# Fitting a nanobody to a hydrophobic face of a PTS EIIB domain

The target, a PTS EIIB type-1 domain-containing protein from Actinomycetaceae, poses a problem of mixed chemistry. Its site is built from strands, loops and the edge of a helix, with aliphatic side chains lying beside polar and charged ones. A binder must cover the nonpolar surface without cutting the polar groups off from water or another partner.

Target sequence: MPQRCREILQGLGGCDNVVDLEPCALRIRVQVRDQDSIDEHLLRQPPVIAVVRSGDVVQLVTGIDAERVMGELRQLCS

Starting nanobody sequence: QVQLVESGGGLVQAGGSLRLSCAASGRNFSIVIAGWFRQAPGKERDIVAAIGWRGGKAYYADSVKGRFTISRDNAKNTVYLQMNSLKPEDTAVYYCNAVWTSLLTGDLGDSWGQGTQVTVSS

Residues are numbered sequentially along each chain, not by an antibody scheme. Initially, the binder's Val32 and Ile33 in CDR1 meet the target's Val61, with Ile33 also reaching Leu26 and Ile49. From CDR3, Val99 and Asp110 engage the target's Arg27, while Leu108 lies against its Val52 and Gln59. Framework and CDR2 residues cover the target's Ala25, Leu26 and Ile64.

Every structure and every change in binding described here is computed, not measured. Each mutant is compared with the reference, the best design up to that point, and all swaps are in the binder.

## 1. G55N+G109S

Gly55 in CDR2 and Gly109 in CDR3 both lack a steady target contact. The double mutant is predicted to bind more strongly and becomes the reference. Asn55 still makes no lasting contact, and Ser109 only grazes the target's Arg27. Replacing glycine may stiffen the loops, but this mutant cannot apportion the credit.

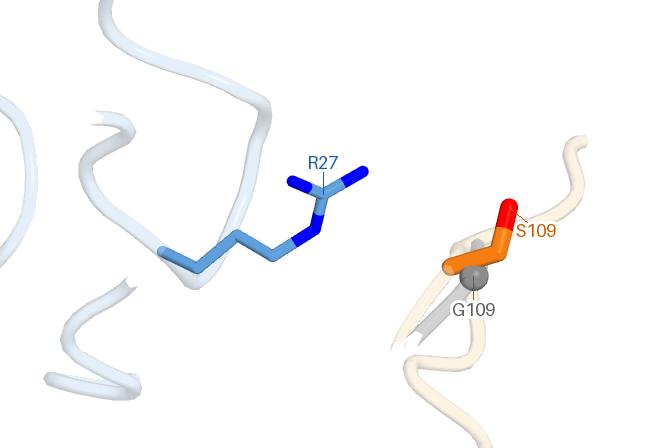
G109S beside the target's Arg27, with the old side chain gray, the new one orange and target residues blue. Each close-up shows one of several predicted models, with close polar atoms joined by dashes; the text follows the consensus of the predictions, so the two can differ.

## 2. I33V

Ile33 in CDR1 now rests on the target's Leu26 and Ile49. In the model, the mutant engages the target about as strongly as the reference, which is kept. Val33 holds Leu26 and exchanges Ile49 for Val61, which the binder's Val32 also meets. One hydrophobic contact seems to compensate for another.

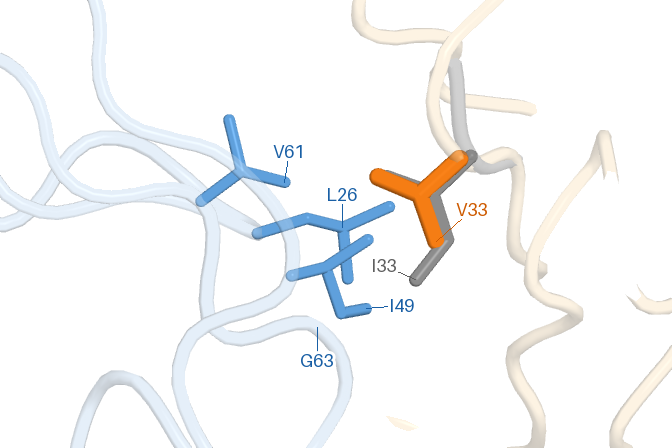
I33V with the target's Leu26, Ile49, Val61 and Gly63.

## 3. N97L

Asn97, at the base of CDR3, lies against the target's Ala25. Predicted binding goes down with leucine, and the swap is dropped. Leu97 meets Leu26 instead, and the binder's Val99 loses the target's Arg27. New contacts from the binder's Val32 and Ile33 to Val61, and from its Ala50 to Leu26, apparently do not repay the rearrangement.

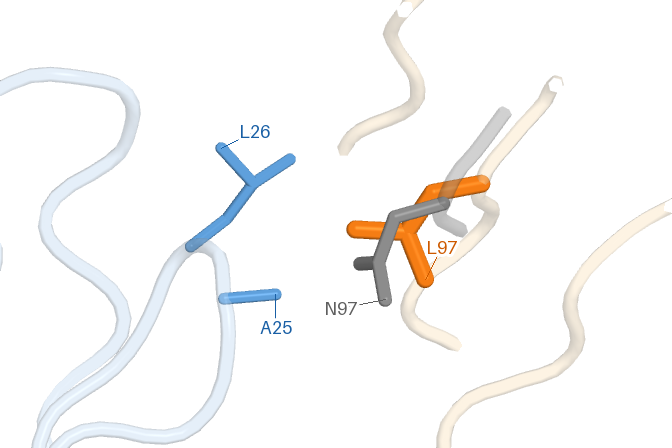
N97L with the target's Ala25 and Leu26.

## 4. N97R

The same asparagine next to the target's Ala25 becomes arginine. The computed verdict is unfavorable, so Asn97 stays. Arg97 hydrogen-bonds to the target backbone at Cys24 and Ala25 and packs against Ala25 and Leu26, while the binder's Val32 and Ile33 gain Val61. These contacts do not explain the loss, although both replacements suggest that a compact polar residue fits better.

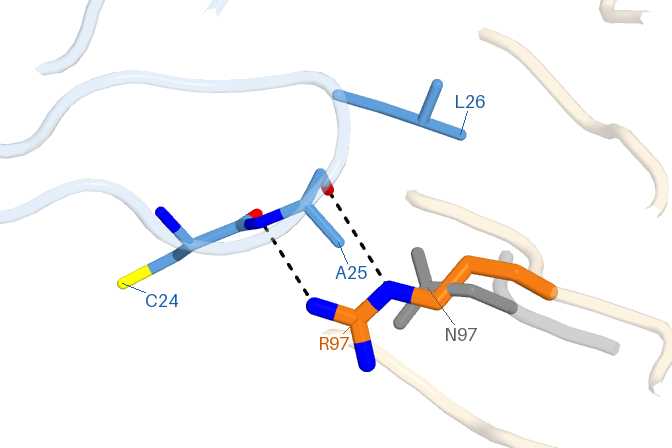
N97R with the target's Cys24, Ala25 and Leu26.

## 5. N55G

Asn55 in CDR2, which has no lasting target contact, reverts to glycine. The mutant is modelled as a weaker binder, and asparagine is retained. Gly55 makes no steady contact either. The reversion shows that Asn55 contributes to the prediction, perhaps by shaping its loop, and leaves the value of Ser109 unresolved.

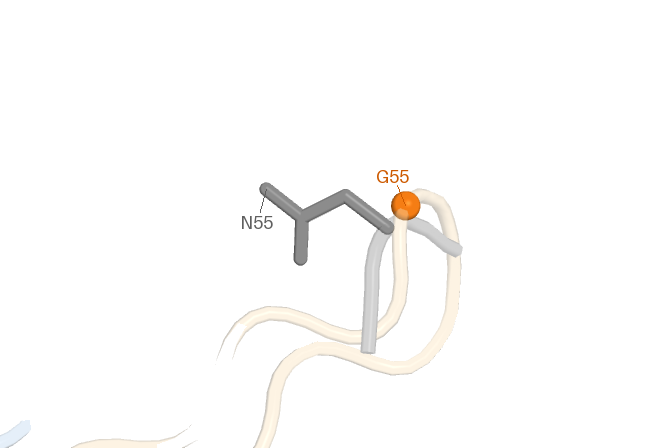
N55G, with no target residue near enough to draw.

## 6. I33N+L108Q

Ile33 covers the target's Leu26 and Ile49, while Leu108 in CDR3 packs against Val52 and Gln59 and forms a backbone hydrogen bond to Gln59. The mutant is predicted to engage the target far less strongly and is discarded. No reliable pose emerges. Placing amides against nonpolar surface probably costs hydration with little return, though neither swap can be blamed individually.

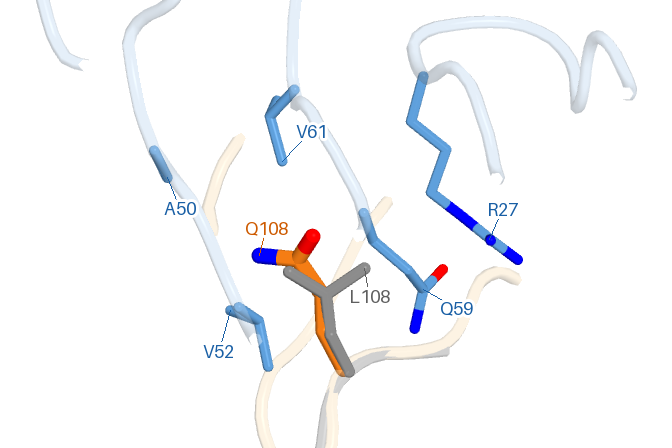
L108Q, overlaid on the earlier design's pose, with the target's Arg27, Ala50, Val52, Gln59 and Val61.

## 7. L108Y

Leu108, the partner of the target's Val52 and Gln59, becomes tyrosine. Modelled binding falls, and the reference stands. Tyr108 touches Val52 and Val61 but loses Gln59, including the backbone hydrogen bond. The ring may displace the loop from the target strand.

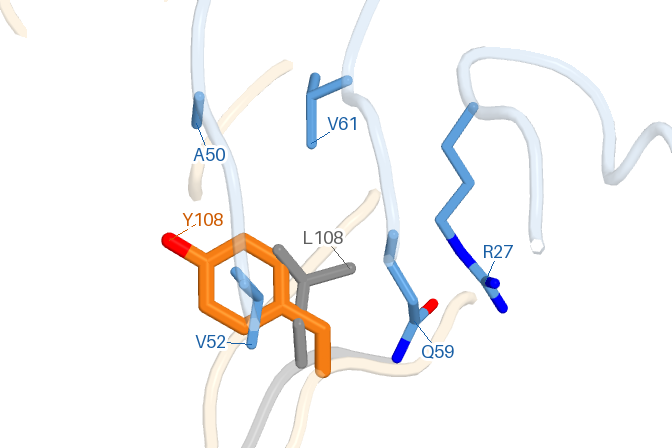
L108Y with the target's Arg27, Ala50, Val52, Gln59 and Val61.

## 8. L108F

Phenylalanine replaces the same leucine against the target's Val52 and Gln59. The prediction is unfavorable, and Leu108 is kept. Phe108 reaches the target's Ala50, Val52 and Val61, and the binder's Ile33 gains Val61, but Gln59 is again lost. Since both aromatics behave alike, ring shape is a likelier cause than tyrosine's hydroxyl.

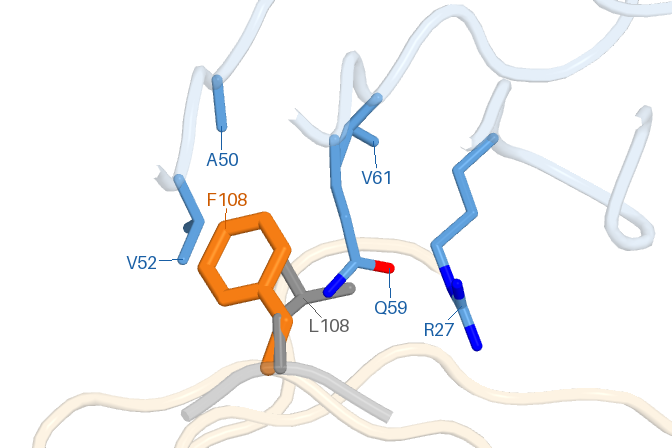
L108F with the target's Arg27, Ala50, Val52, Gln59 and Val61.

## 9. A34V

Ala34 in CDR1 only brushes the target's Leu26. The valine mutant is predicted to be a stronger binder and becomes the reference. Val34 is just as marginal a contact, but the binder's Val32 now packs against the target's Val61. Valine suits extended backbone conformations and may act indirectly by steadying CDR1.

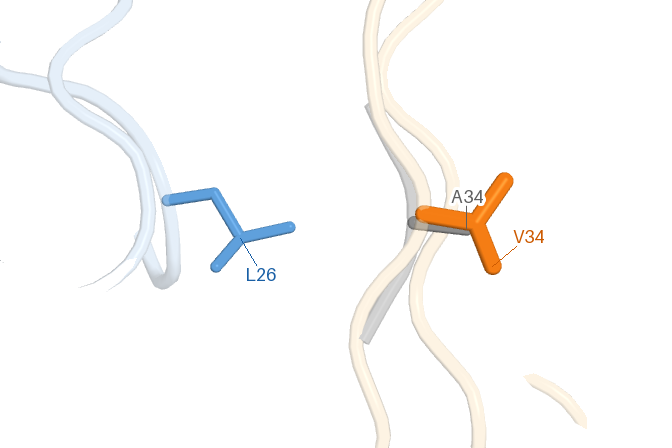
A34V with the target's Leu26.

## 10. S30R

Ser30 in CDR1 has no steady partner on the target. In the model, the mutant binds about as strongly as the reference and is not adopted. Arg30 finds no partner either, and probably remains in solvent. The binder's Asp110 loses its packing against the target's Arg27 without evident cost.

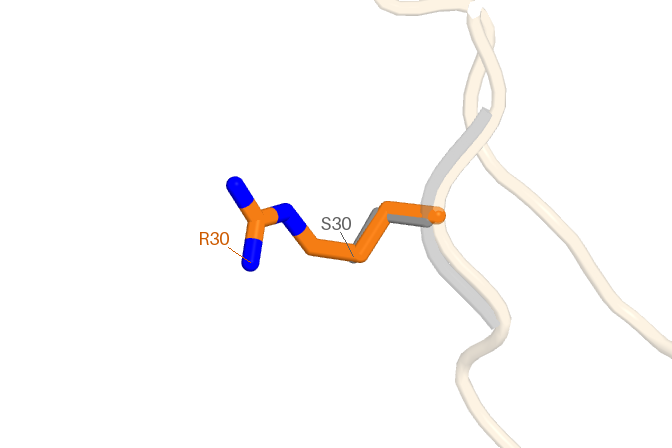
S30R, with no target residue within drawing range.

## 11. V34S

Val34, at the fringe of the target's Leu26, becomes serine. Predicted binding drops, so valine stays. Ser34 still skims Leu26, and the binder's Asp110 loses its packing on Arg27, a change that was harmless with S30R. Valine's advantage over both alanine and serine more plausibly reflects nonpolar bulk supporting the binder's own structure.

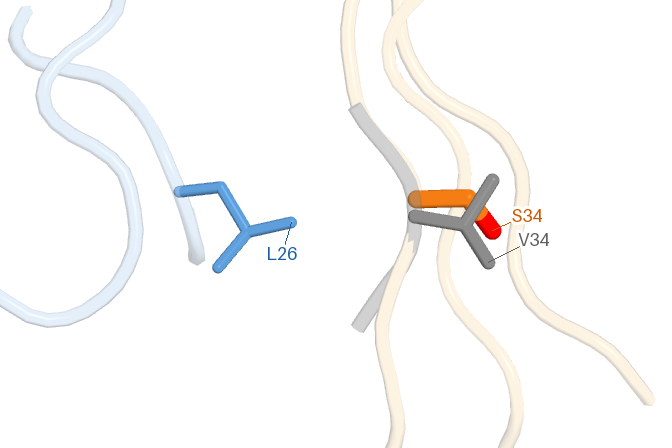
V34S with the target's Leu26.

## 12. G35S

Gly35, at the end of CDR1, makes slight contact with the target's Leu26. The computed verdict on serine is strongly unfavorable, and glycine is retained. The mutant cannot be placed on the target with confidence. The absence of a side chain may be what leaves room for Leu26.

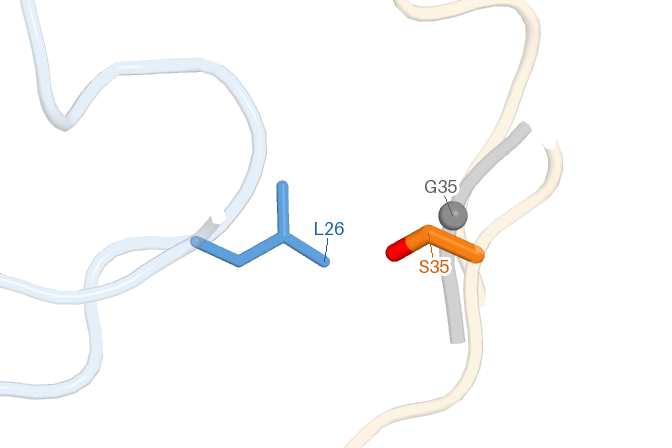
G35S with the target's Leu26.

## 13. V99L

Val99 in CDR3 sits against the target's Leu26 and Arg27. The leucine mutant is modelled as a weaker binder and is set aside. Leu99 keeps Arg27 but moves from Leu26 to Val61, while the binder's Leu108 loses Val61. The longer side chain appears to compete with its neighbor for the same surface.

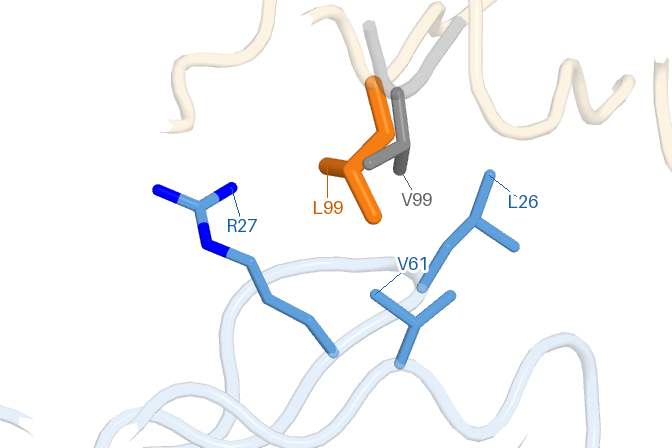
V99L with the target's Leu26, Arg27 and Val61.

## 14. V99I+D110W

Val99 contacts the target's Leu26 and Arg27, and Asp110 in CDR3 both packs against Arg27 and forms a salt bridge with it. The mutant is expected to engage the target far less strongly, leaving the reference unchanged. Its pose is uncertain. Removing the arginine's counter-charge is a plausible cause, but crowding from either larger side chain could also contribute.

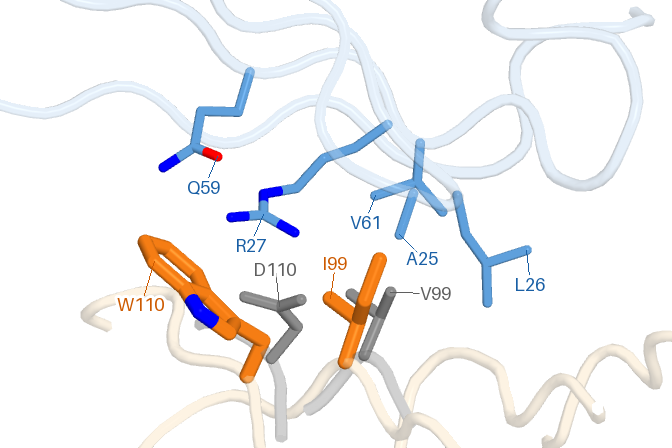
V99I+D110W with the target's Ala25, Leu26, Arg27, Gln59 and Val61.

## 15. G52E

Gly52 in CDR2 makes no lasting contact with the target. With glutamate, predicted binding goes up, and this mutant becomes the reference. Glu52 packs against the target's Ile49, while the binder's Val32 loses Val61. No salt bridge appears, so the gain may come from glutamate's methylene groups covering Ile49 while its carboxylate stays hydrated.

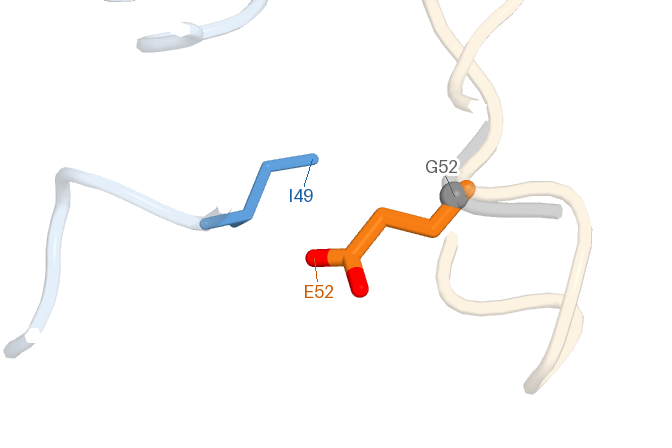
G52E with the target's Ile49.

## 16. G35I+S109W

Gly35 lightly touches the target's Leu26, as Ser109 does its Arg27. The prediction is sharply unfavorable, and neither swap is kept. No dependable pose is found. The earlier serine result makes crowding at position 35 a sufficient explanation, so little can be inferred about Trp109.

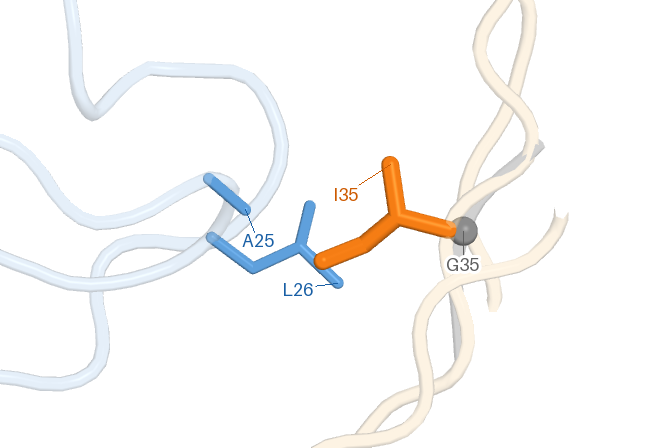
G35I, overlaid on the earlier design's pose, with the target's Ala25 and Leu26.

## 17. G35V

Gly35, bordering the target's Leu26, becomes valine with no accompanying swap. The mutant is predicted to be a far weaker binder and is rejected. It too lacks a trustworthy pose. Because polar serine and nonpolar valine each fail alone, the constraint is probably one of space rather than polarity.

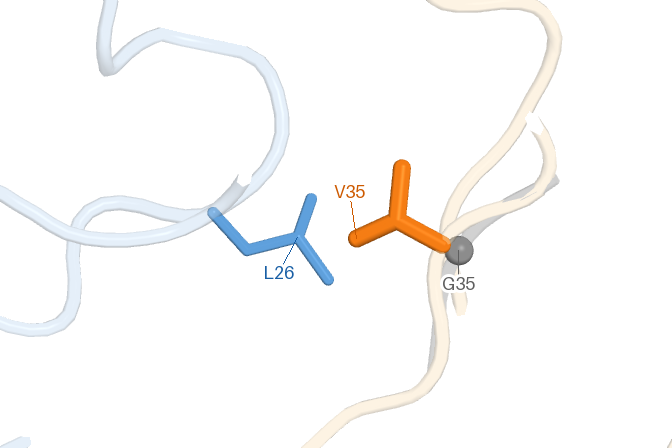
G35V with the target's Leu26.

## 18. S30R

Ser30, still without a steady target contact, becomes arginine in the background that now carries Glu52. The modelled complex is about as strong as the reference, so serine remains. Arg30 again finds no partner, consistent with a position outside the interface.

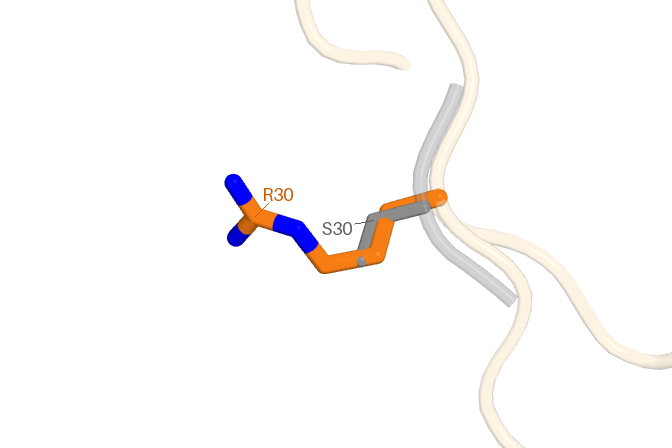
S30R, with no target residue close enough to show.

## What the target wants from a binder

The best design overall carries A34V+G52E+G55N+G109S. It is predicted to bind far better than the starting nanobody, with a confidently modelled interface.

Final sequence: QVQLVESGGGLVQAGGSLRLSCAASGRNFSIVIVGWFRQAPGKERDIVAAIEWRNGKAYYADSVKGRFTISRDNAKNTVYLQMNSLKPEDTAVYYCNAVWTSLLTGDLSDSWGQGTQVTVSS

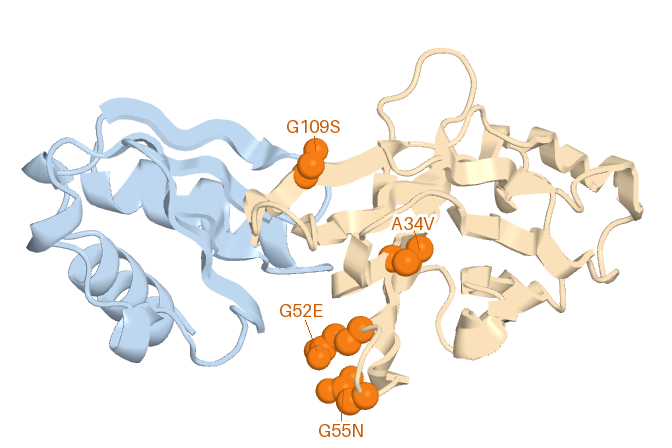
The final complex, with the target pale blue, the binder pale orange and side chains that differ from the start as orange spheres.

The predictions favor a close nonpolar fit around the target's Ala25 and Leu26. The binder's Ile33, Phe37 and Val99 surround Leu26, with valine tolerated at 33, while Phe37, Trp112 and the compact, polar Asn97 cover Ala25. In CDR3, Leu108 spans the target's Arg27, Val52, Gln59 and Val61 and keeps the backbone hydrogen bond to Gln59, and Asp110 supplies the counter-charge for Arg27.

At the margins, the binder's Glu52 covers the target's Ile49, and its Ile47 and Tyr59 cover Ile64. Val34 and Asn55 are favored too, probably for indirect, structural reasons. The binder's Glu44 lies near the target's Glu67, a possible repulsion that remains untested.

The predictions argue against adding a side chain at binder position 35, leucine or arginine at 97, leucine at 99 and aromatic rings at 108. They also disfavor making 33 and 108 polar together, or enlarging 99 while removing the acid at 110. Overall, they favor side chains sized to the available space over extra bulk or additional contacts.